Scientist: The binder covers a surface of aromatic side chains and polar loops on a bacterial putative amidase domain-containing protein.

The target sequence is: MARYDREAAVWYADQYWNSYNPNFLKFTDDCTNYISQCLLAGGIPMTSGTENPSVGWWYHRQGKARHHWSYSWSVAHSLYWYLRGKHKTGPRADAVKSPTDLKLGDIICYDFEGNGVWNHNTIVTRFDMDGNPLVNAHTSNSQHRYWEYRDSSAWTPKIKYAFFHIIS

The starting 83-residue minibinder is: MLRALRYVRFLPDQIALIFRDEDDDSGDFRAIHAAKQDGEWYFQAFTLTEEYLRGMAPPSRLRRVDEAADDEDEAEEALRELL

This is the structural model for those sequences.
Amino acid sequence: MARYDREAAVWYADQYWNSYNPNFLKFTDDCTNYISQCLLAGGIPMTSGTENPSVGWWYHRQGKARHHWSYSWSVAHSLYWYLRGKHKTGPRADAVKSPTDLKLGDIICYDFEGNGVWNHNTIVTRFDMDGNPLVNAHTSNSQHRYWEYRDSSAWTPKIKYAFFHIIS
Amino acid sequence: MLRALRYVRFLPDQIALIFRDEDDDSGDFRAIHAAKQDGEWYFQAFTLTEEYLRGMAPPSRLRRVDEAADDEDEAEEALRELL
């Protein structure tokens, strides 16, 4: 039995691509927070037993007034490094070489300047007729957008992509 | 004495001040996280290993603070000037 429910993750991604789940804060740059919510909806377990934001992958809410979260939950660069790591909780992934190796619910990370700073994350929610991934994201809110982001003002010819096949 | 103060702004509403406590010989960093929620800033101190620092913030995103602080209260004041 697969631990990551890709159908549930994609369903969540399609429900909230242009709206915000009130159980979570809305960040000014919300891309990673949205992706983390999709992964959680797919059944990826959060880290428990820590309040240290540099450790694990988690989001805690105590009523409406107090929210806490790890950097790997909310910061694109931190999620990128988390996905490359080996962890007992939170999302685990194989880095794959090509977008054609991705499945629904997989994650793409973006380094728009090609300088080692990872700025954005997306989730694969569809494939076109030729098998190219289409993605959802927040900031800018996007549904079924071509994975390359060539139409983004942030895109540069030095862009680097990281393709992550989510295992758990 | 707290020294080697640096900060990283992850988002307009999320920033961390990172420093070493000279009395701590573990080689770990200390940090104060600030995040804005519903118009108010919340602060949280924590310990940070060098390994986790690298995964948290790329070195090119760390900005120097040329101030030393006697304790975490002074470090928090320095962080408040950056908000």

Colleague: Every structure and every effect on binding here is computed, not measured.

Scientist: Binder F10, on the first strand, packs against target Y71 and V75. Is the F10K variant predicted to be the better binder?

Colleague: No, predicted worse, with no reliable placement on the target. A charged side chain probably suits this hydrophobic patch poorly.

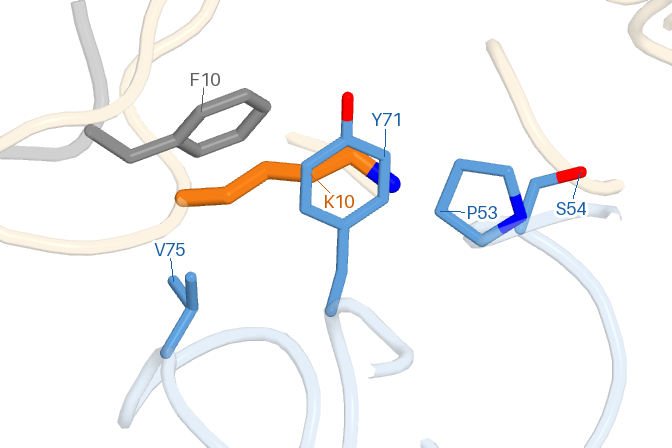
F10K overlaid on the earlier pose, with the old side chain gray, the new one orange, and target P53, S54, Y71 and V75 blue. Only one of the repeated predictions is pictured each time, with dashes for its possible hydrogen bonds; the text goes by what most predictions agree on, which may be fewer bonds.

Scientist: Binder H33, on the third strand, touches target Y71 and hydrogen-bonds to it. Is the predicted binding of H33L weaker than that of the current lead, or stronger?

Colleague: Predicted weaker, and its binding position is uncertain. Leucine's side chain cannot make that hydrogen bond, which may explain the loss.

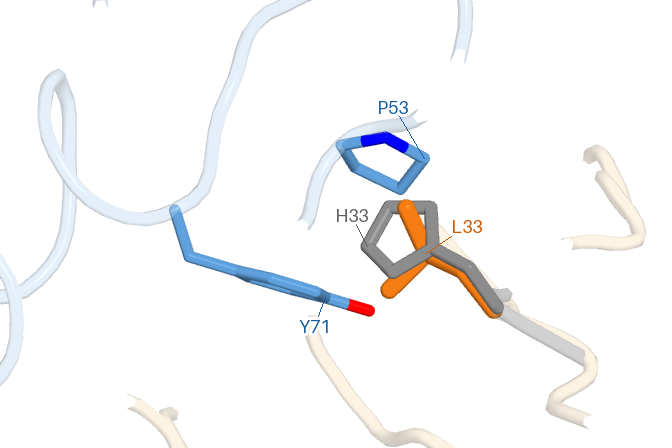
H33L overlaid on the earlier pose, beside target P53 and Y71.

Scientist: H33W puts a larger ring at that same contact with target Y71. Should we consider it a downgrade?

Colleague: Yes, a predicted downgrade, again without a dependable pose. Tryptophan can donate a hydrogen bond, but its bulk and geometry may not fit here.

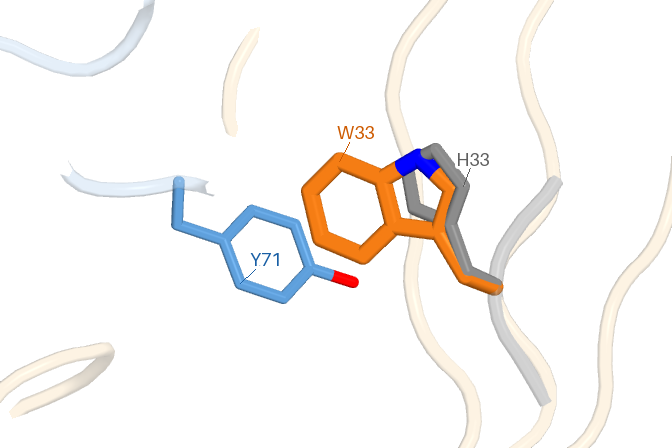
H33W overlaid on the earlier pose, beside target Y71.

Scientist: Say we engineer F10L, replacing the ring that meets target Y71 and V75. Gain, loss, or no real change?

Colleague: A large predicted gain, making this the current lead. Leucine keeps both partners. Target D29 now meets binder P12 instead of L11, binder Q37 reaches target R66, and binder P58 leaves target V117. The patch seems to prefer a smaller side chain that is still hydrophobic.

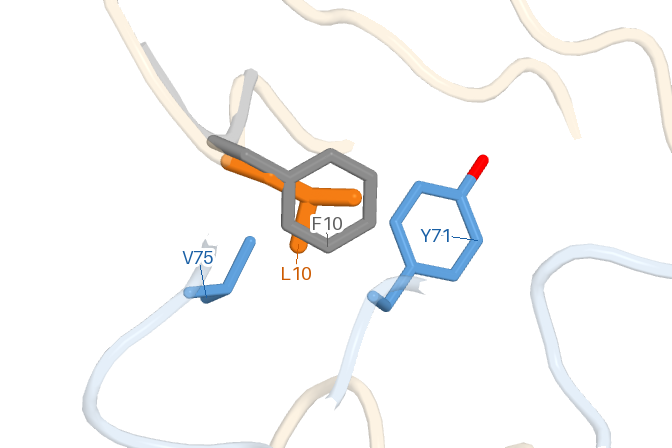
F10L with target Y71 and V75.

Scientist: Binder A35, on the third strand, rests against target W69. What would you expect from adding A35L?

Colleague: Expect much weaker binding. No convincing bound arrangement emerges, perhaps because a branched side chain lacks room beside the tryptophan.

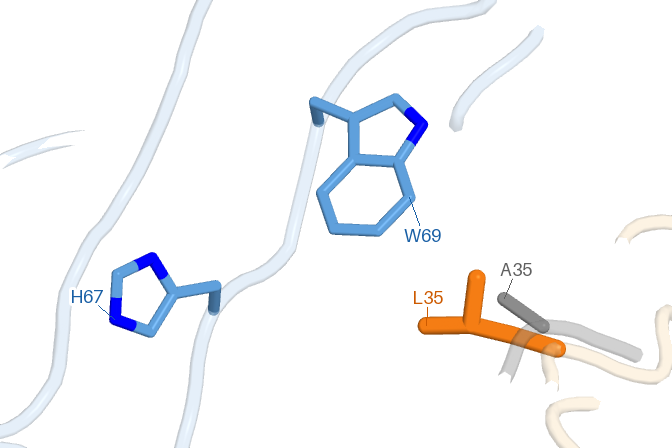
A35L with target H67 and W69.

Scientist: On the same strand, binder Q37 touches target L25, R66, H67 and W69, and hydrogen-bonds to the H67 backbone. Does Q37Y improve recognition?

Colleague: No, predicted recognition worsens sharply, and the binder cannot be placed with confidence. A rigid ring probably cannot reproduce the way glutamine's slender amide reaches the backbone.

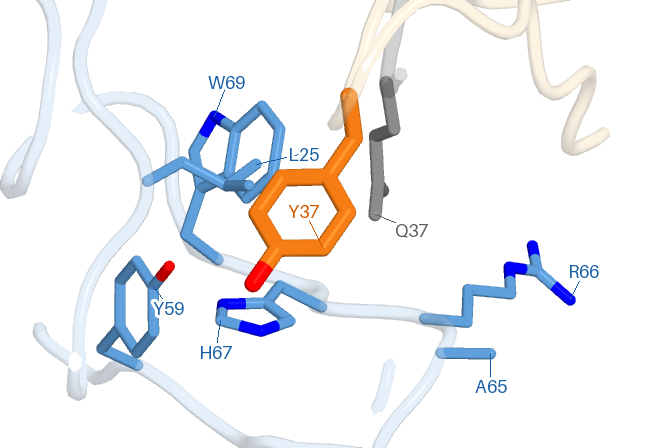
Q37Y overlaid on the earlier pose, among target L25, Y59, A65, R66, H67 and W69.

Scientist: Binder A16, on the second strand, only grazes target Y71. Is A16Q predicted to bind better?

Colleague: No, predicted worse. Glutamine hydrogen-bonds to Y71, and binder Q44, E51 and Y52 gain contacts with target P53, H87 and Y71, respectively. But binder Q37, M56 and R61 lose their packing against target R66, Y71 and V117. Accommodating the new bond may cost more than it returns.

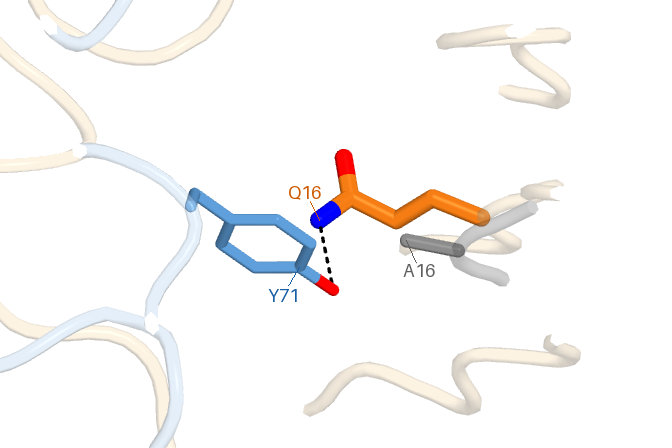
A16Q with target Y71.

Scientist: A35R replaces the binder's alanine against target W69. Is it expected to be weaker than the current lead, or stronger?

Colleague: Weaker, according to the prediction. Arginine keeps the W69 contact and hydrogen-bonds to the target's H67 backbone, but sits near the positive charge of target R66, while binder Q37 loses W69. Repulsion and crowding are plausible costs, though arginine's flexibility may make it less damaging than leucine.

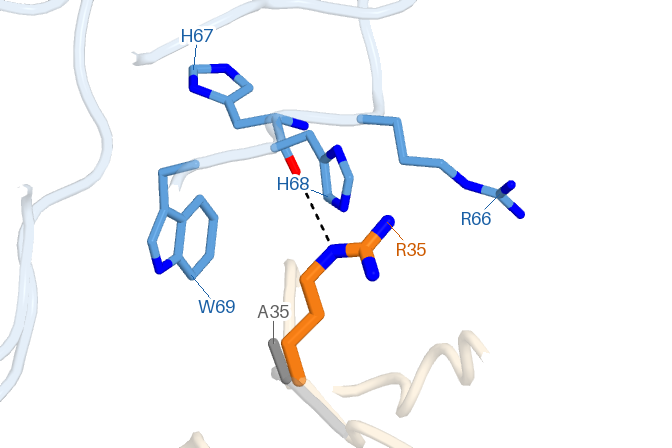
A35R with target R66, H67, H68 and W69.

Scientist: Binder Y52, in the first helix, lies against target S54 and V55. Would Y52Q count as a downgrade?

Colleague: No, a predicted upgrade, and it joins F10L in the current lead. Glutamine hardly reaches either residue, but the backbone of binder G55 gains a hydrogen bond to target S78, and binder P58 regains target V117. Removing the ring may let the helix settle better.

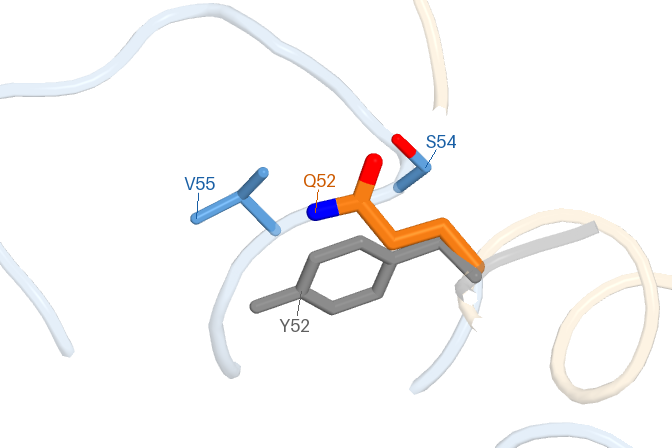
Y52Q with target S54 and V55.

Scientist: Binder D13, in a loop, hydrogen-bonds to the backbone of target T28. Say we introduce D13S: gain, loss, or no real change?

Colleague: A predicted loss. Serine merely brushes target F27, and binder L11 loses contact with target S74. Serine may be too short to keep the hydrogen bond.

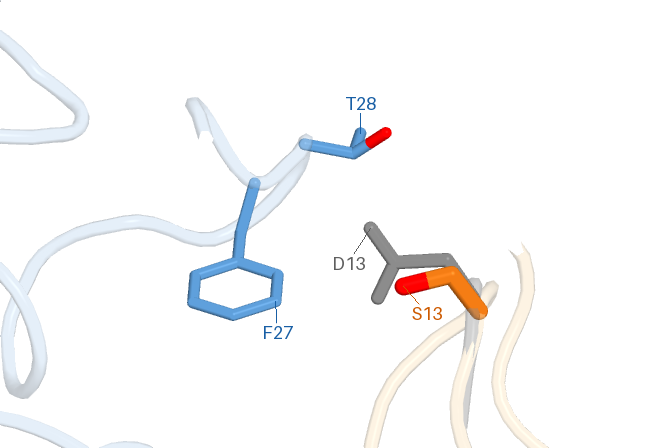
D13S with target F27 and T28.

Scientist: Binder F46, on the fourth strand, nestles against target N52, P53 and Y71. What should we expect from F46L?

Colleague: Expect far weaker binding. Leucine retains P53 and Y71 but loses N52. The broad aromatic face probably fills this site better, although the modest contact change hardly explains so large a drop.

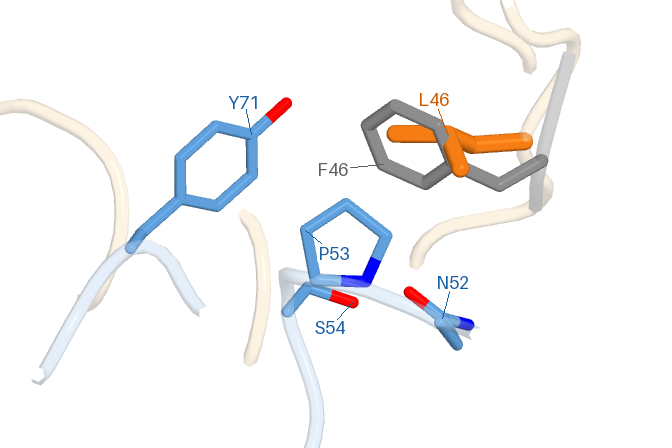
F46L with target N52, P53, S54 and Y71.

Scientist: Does F46D, exchanging that same ring for a carboxylate, improve recognition?

Colleague: No, modelled recognition is far worse. Aspartate keeps only target N52. Binder H33 picks up target P53, but the bond from binder G55 to target S78 disappears. A short, charged group is presumably a poor cover for proline and tyrosine rings.

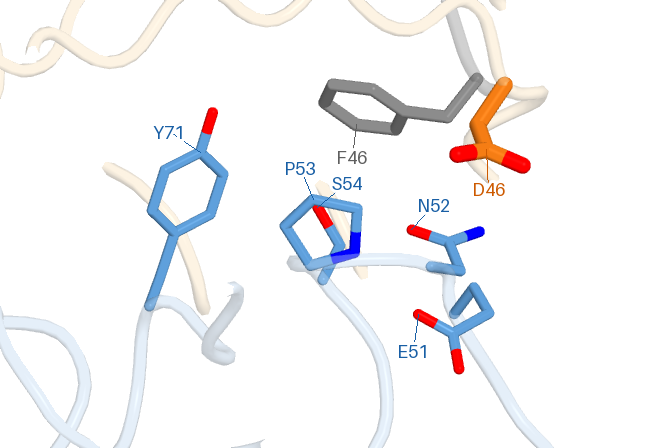
F46D with target E51, N52, P53, S54 and Y71.

Scientist: D13N turns the aspartate bonded to target T28 into an amide. Is this variant predicted to be the better binder?

Colleague: No, predicted worse. Like serine, asparagine loses the bond and only skims target F27. Since it matches aspartate in size, length alone seems insufficient, and the carboxylate may be the better acceptor for the backbone.

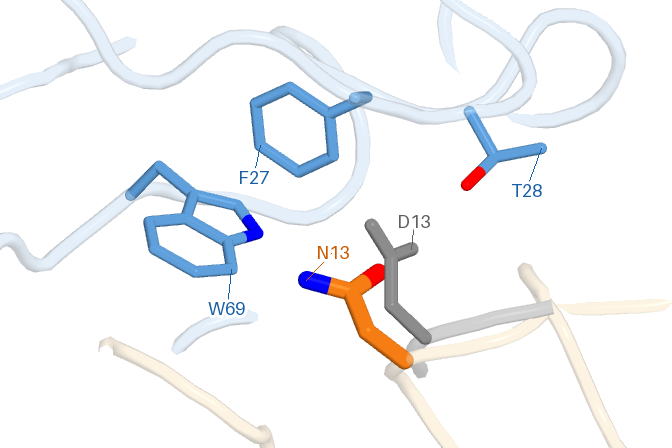
D13N with target F27, T28 and W69.

Scientist: Binder R61, in a loop, leans on target V117. Does R61Q make the predicted binding weaker or stronger?

Colleague: Predicted stronger, so the current lead becomes F10L/Y52Q/R61Q. Glutamine touches V117 too, and the contacts do not explain the gain.

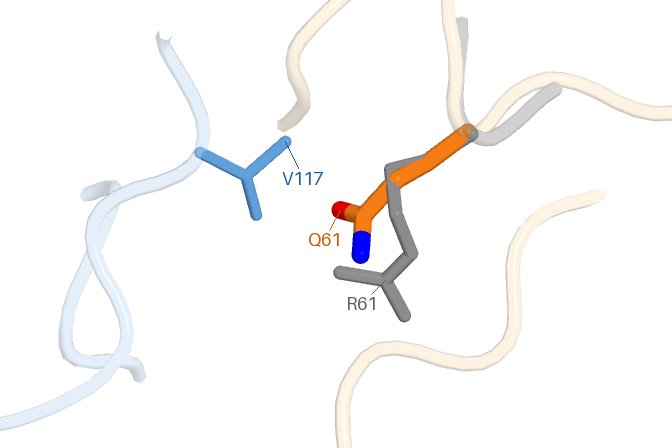
R61Q with target V117.

Scientist: Binder Q14, on the second strand, sits against target W69 and hydrogen-bonds to both it and target S74. Is Q14R a downgrade?

Colleague: Yes, a severe one in the prediction, which yields no trustworthy pose. Arginine is longer, charged and unable to accept hydrogen bonds through its side chain, so it probably cannot stand in for the amide.

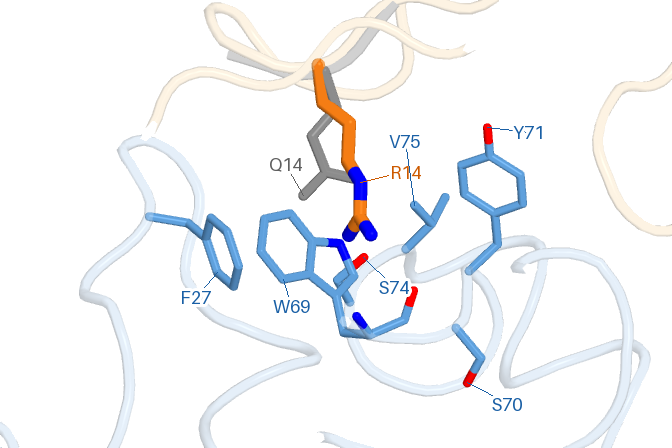
Q14R overlaid on the earlier pose, among target F27, W69, S70, Y71, S74 and V75.

Scientist: Say we make H33D, replacing the histidine that packs against and hydrogen-bonds to target Y71. Gain, loss, or no real change?

Colleague: A predicted gain, and the mutation is kept. Aspartate preserves both interactions. Binder L11 gains target F27, while binder Q14 gains target Y71 and loses its bond to target S74. Together with the leucine and tryptophan trials, this suggests a preference for a compact partner for the tyrosine hydroxyl.

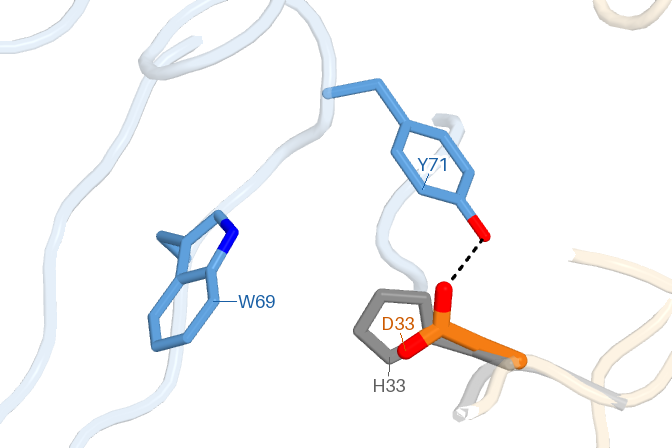
H33D with target W69 and Y71.

Scientist: Which design ranks highest overall?

Colleague: F10L/H33D/Y52Q/R61Q, which has a confidently modelled interface and is predicted to bind far better than the start.

Its sequence is: MLRALRYVRLLPDQIALIFRDEDDDSGDFRAIDAAKQDGEWYFQAFTLTEEQLRGMAPPSQLRRVDEAADDEDEAEEALRELL

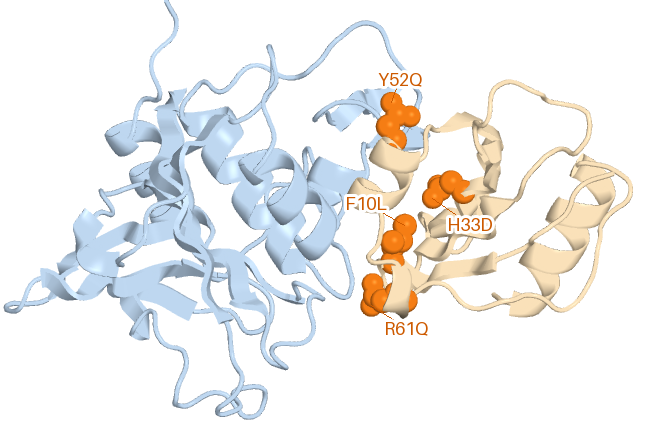
The final complex, with the target pale blue, the binder pale orange, and the F10L/H33D/Y52Q/R61Q side chains as orange spheres.

Scientist: So what does this target want from a binder?

Colleague: The predictions favor strands fitted closely around target W69 and Y71. Around Y71, the binder does best with leucine at 10, phenylalanine at 46 and a compact hydrogen-bonding aspartate at 33. Against W69, it does best with a small alanine at 35 and a glutamine amide at 14. Binder D13 and Q37 supply hydrogen bonds to target T28 and H67, and glutamine is favored at binder positions 52 and 61, for less certain reasons.

On the binder, the predictions argue against positive charge at 10, 14 or 35, extra bulk at 16, 33, 35 or 37, losing the hydrogen bond at 13 or 33, and giving up the ring at 46. A new hydrogen bond appears to offer little if it unsettles the packing around it.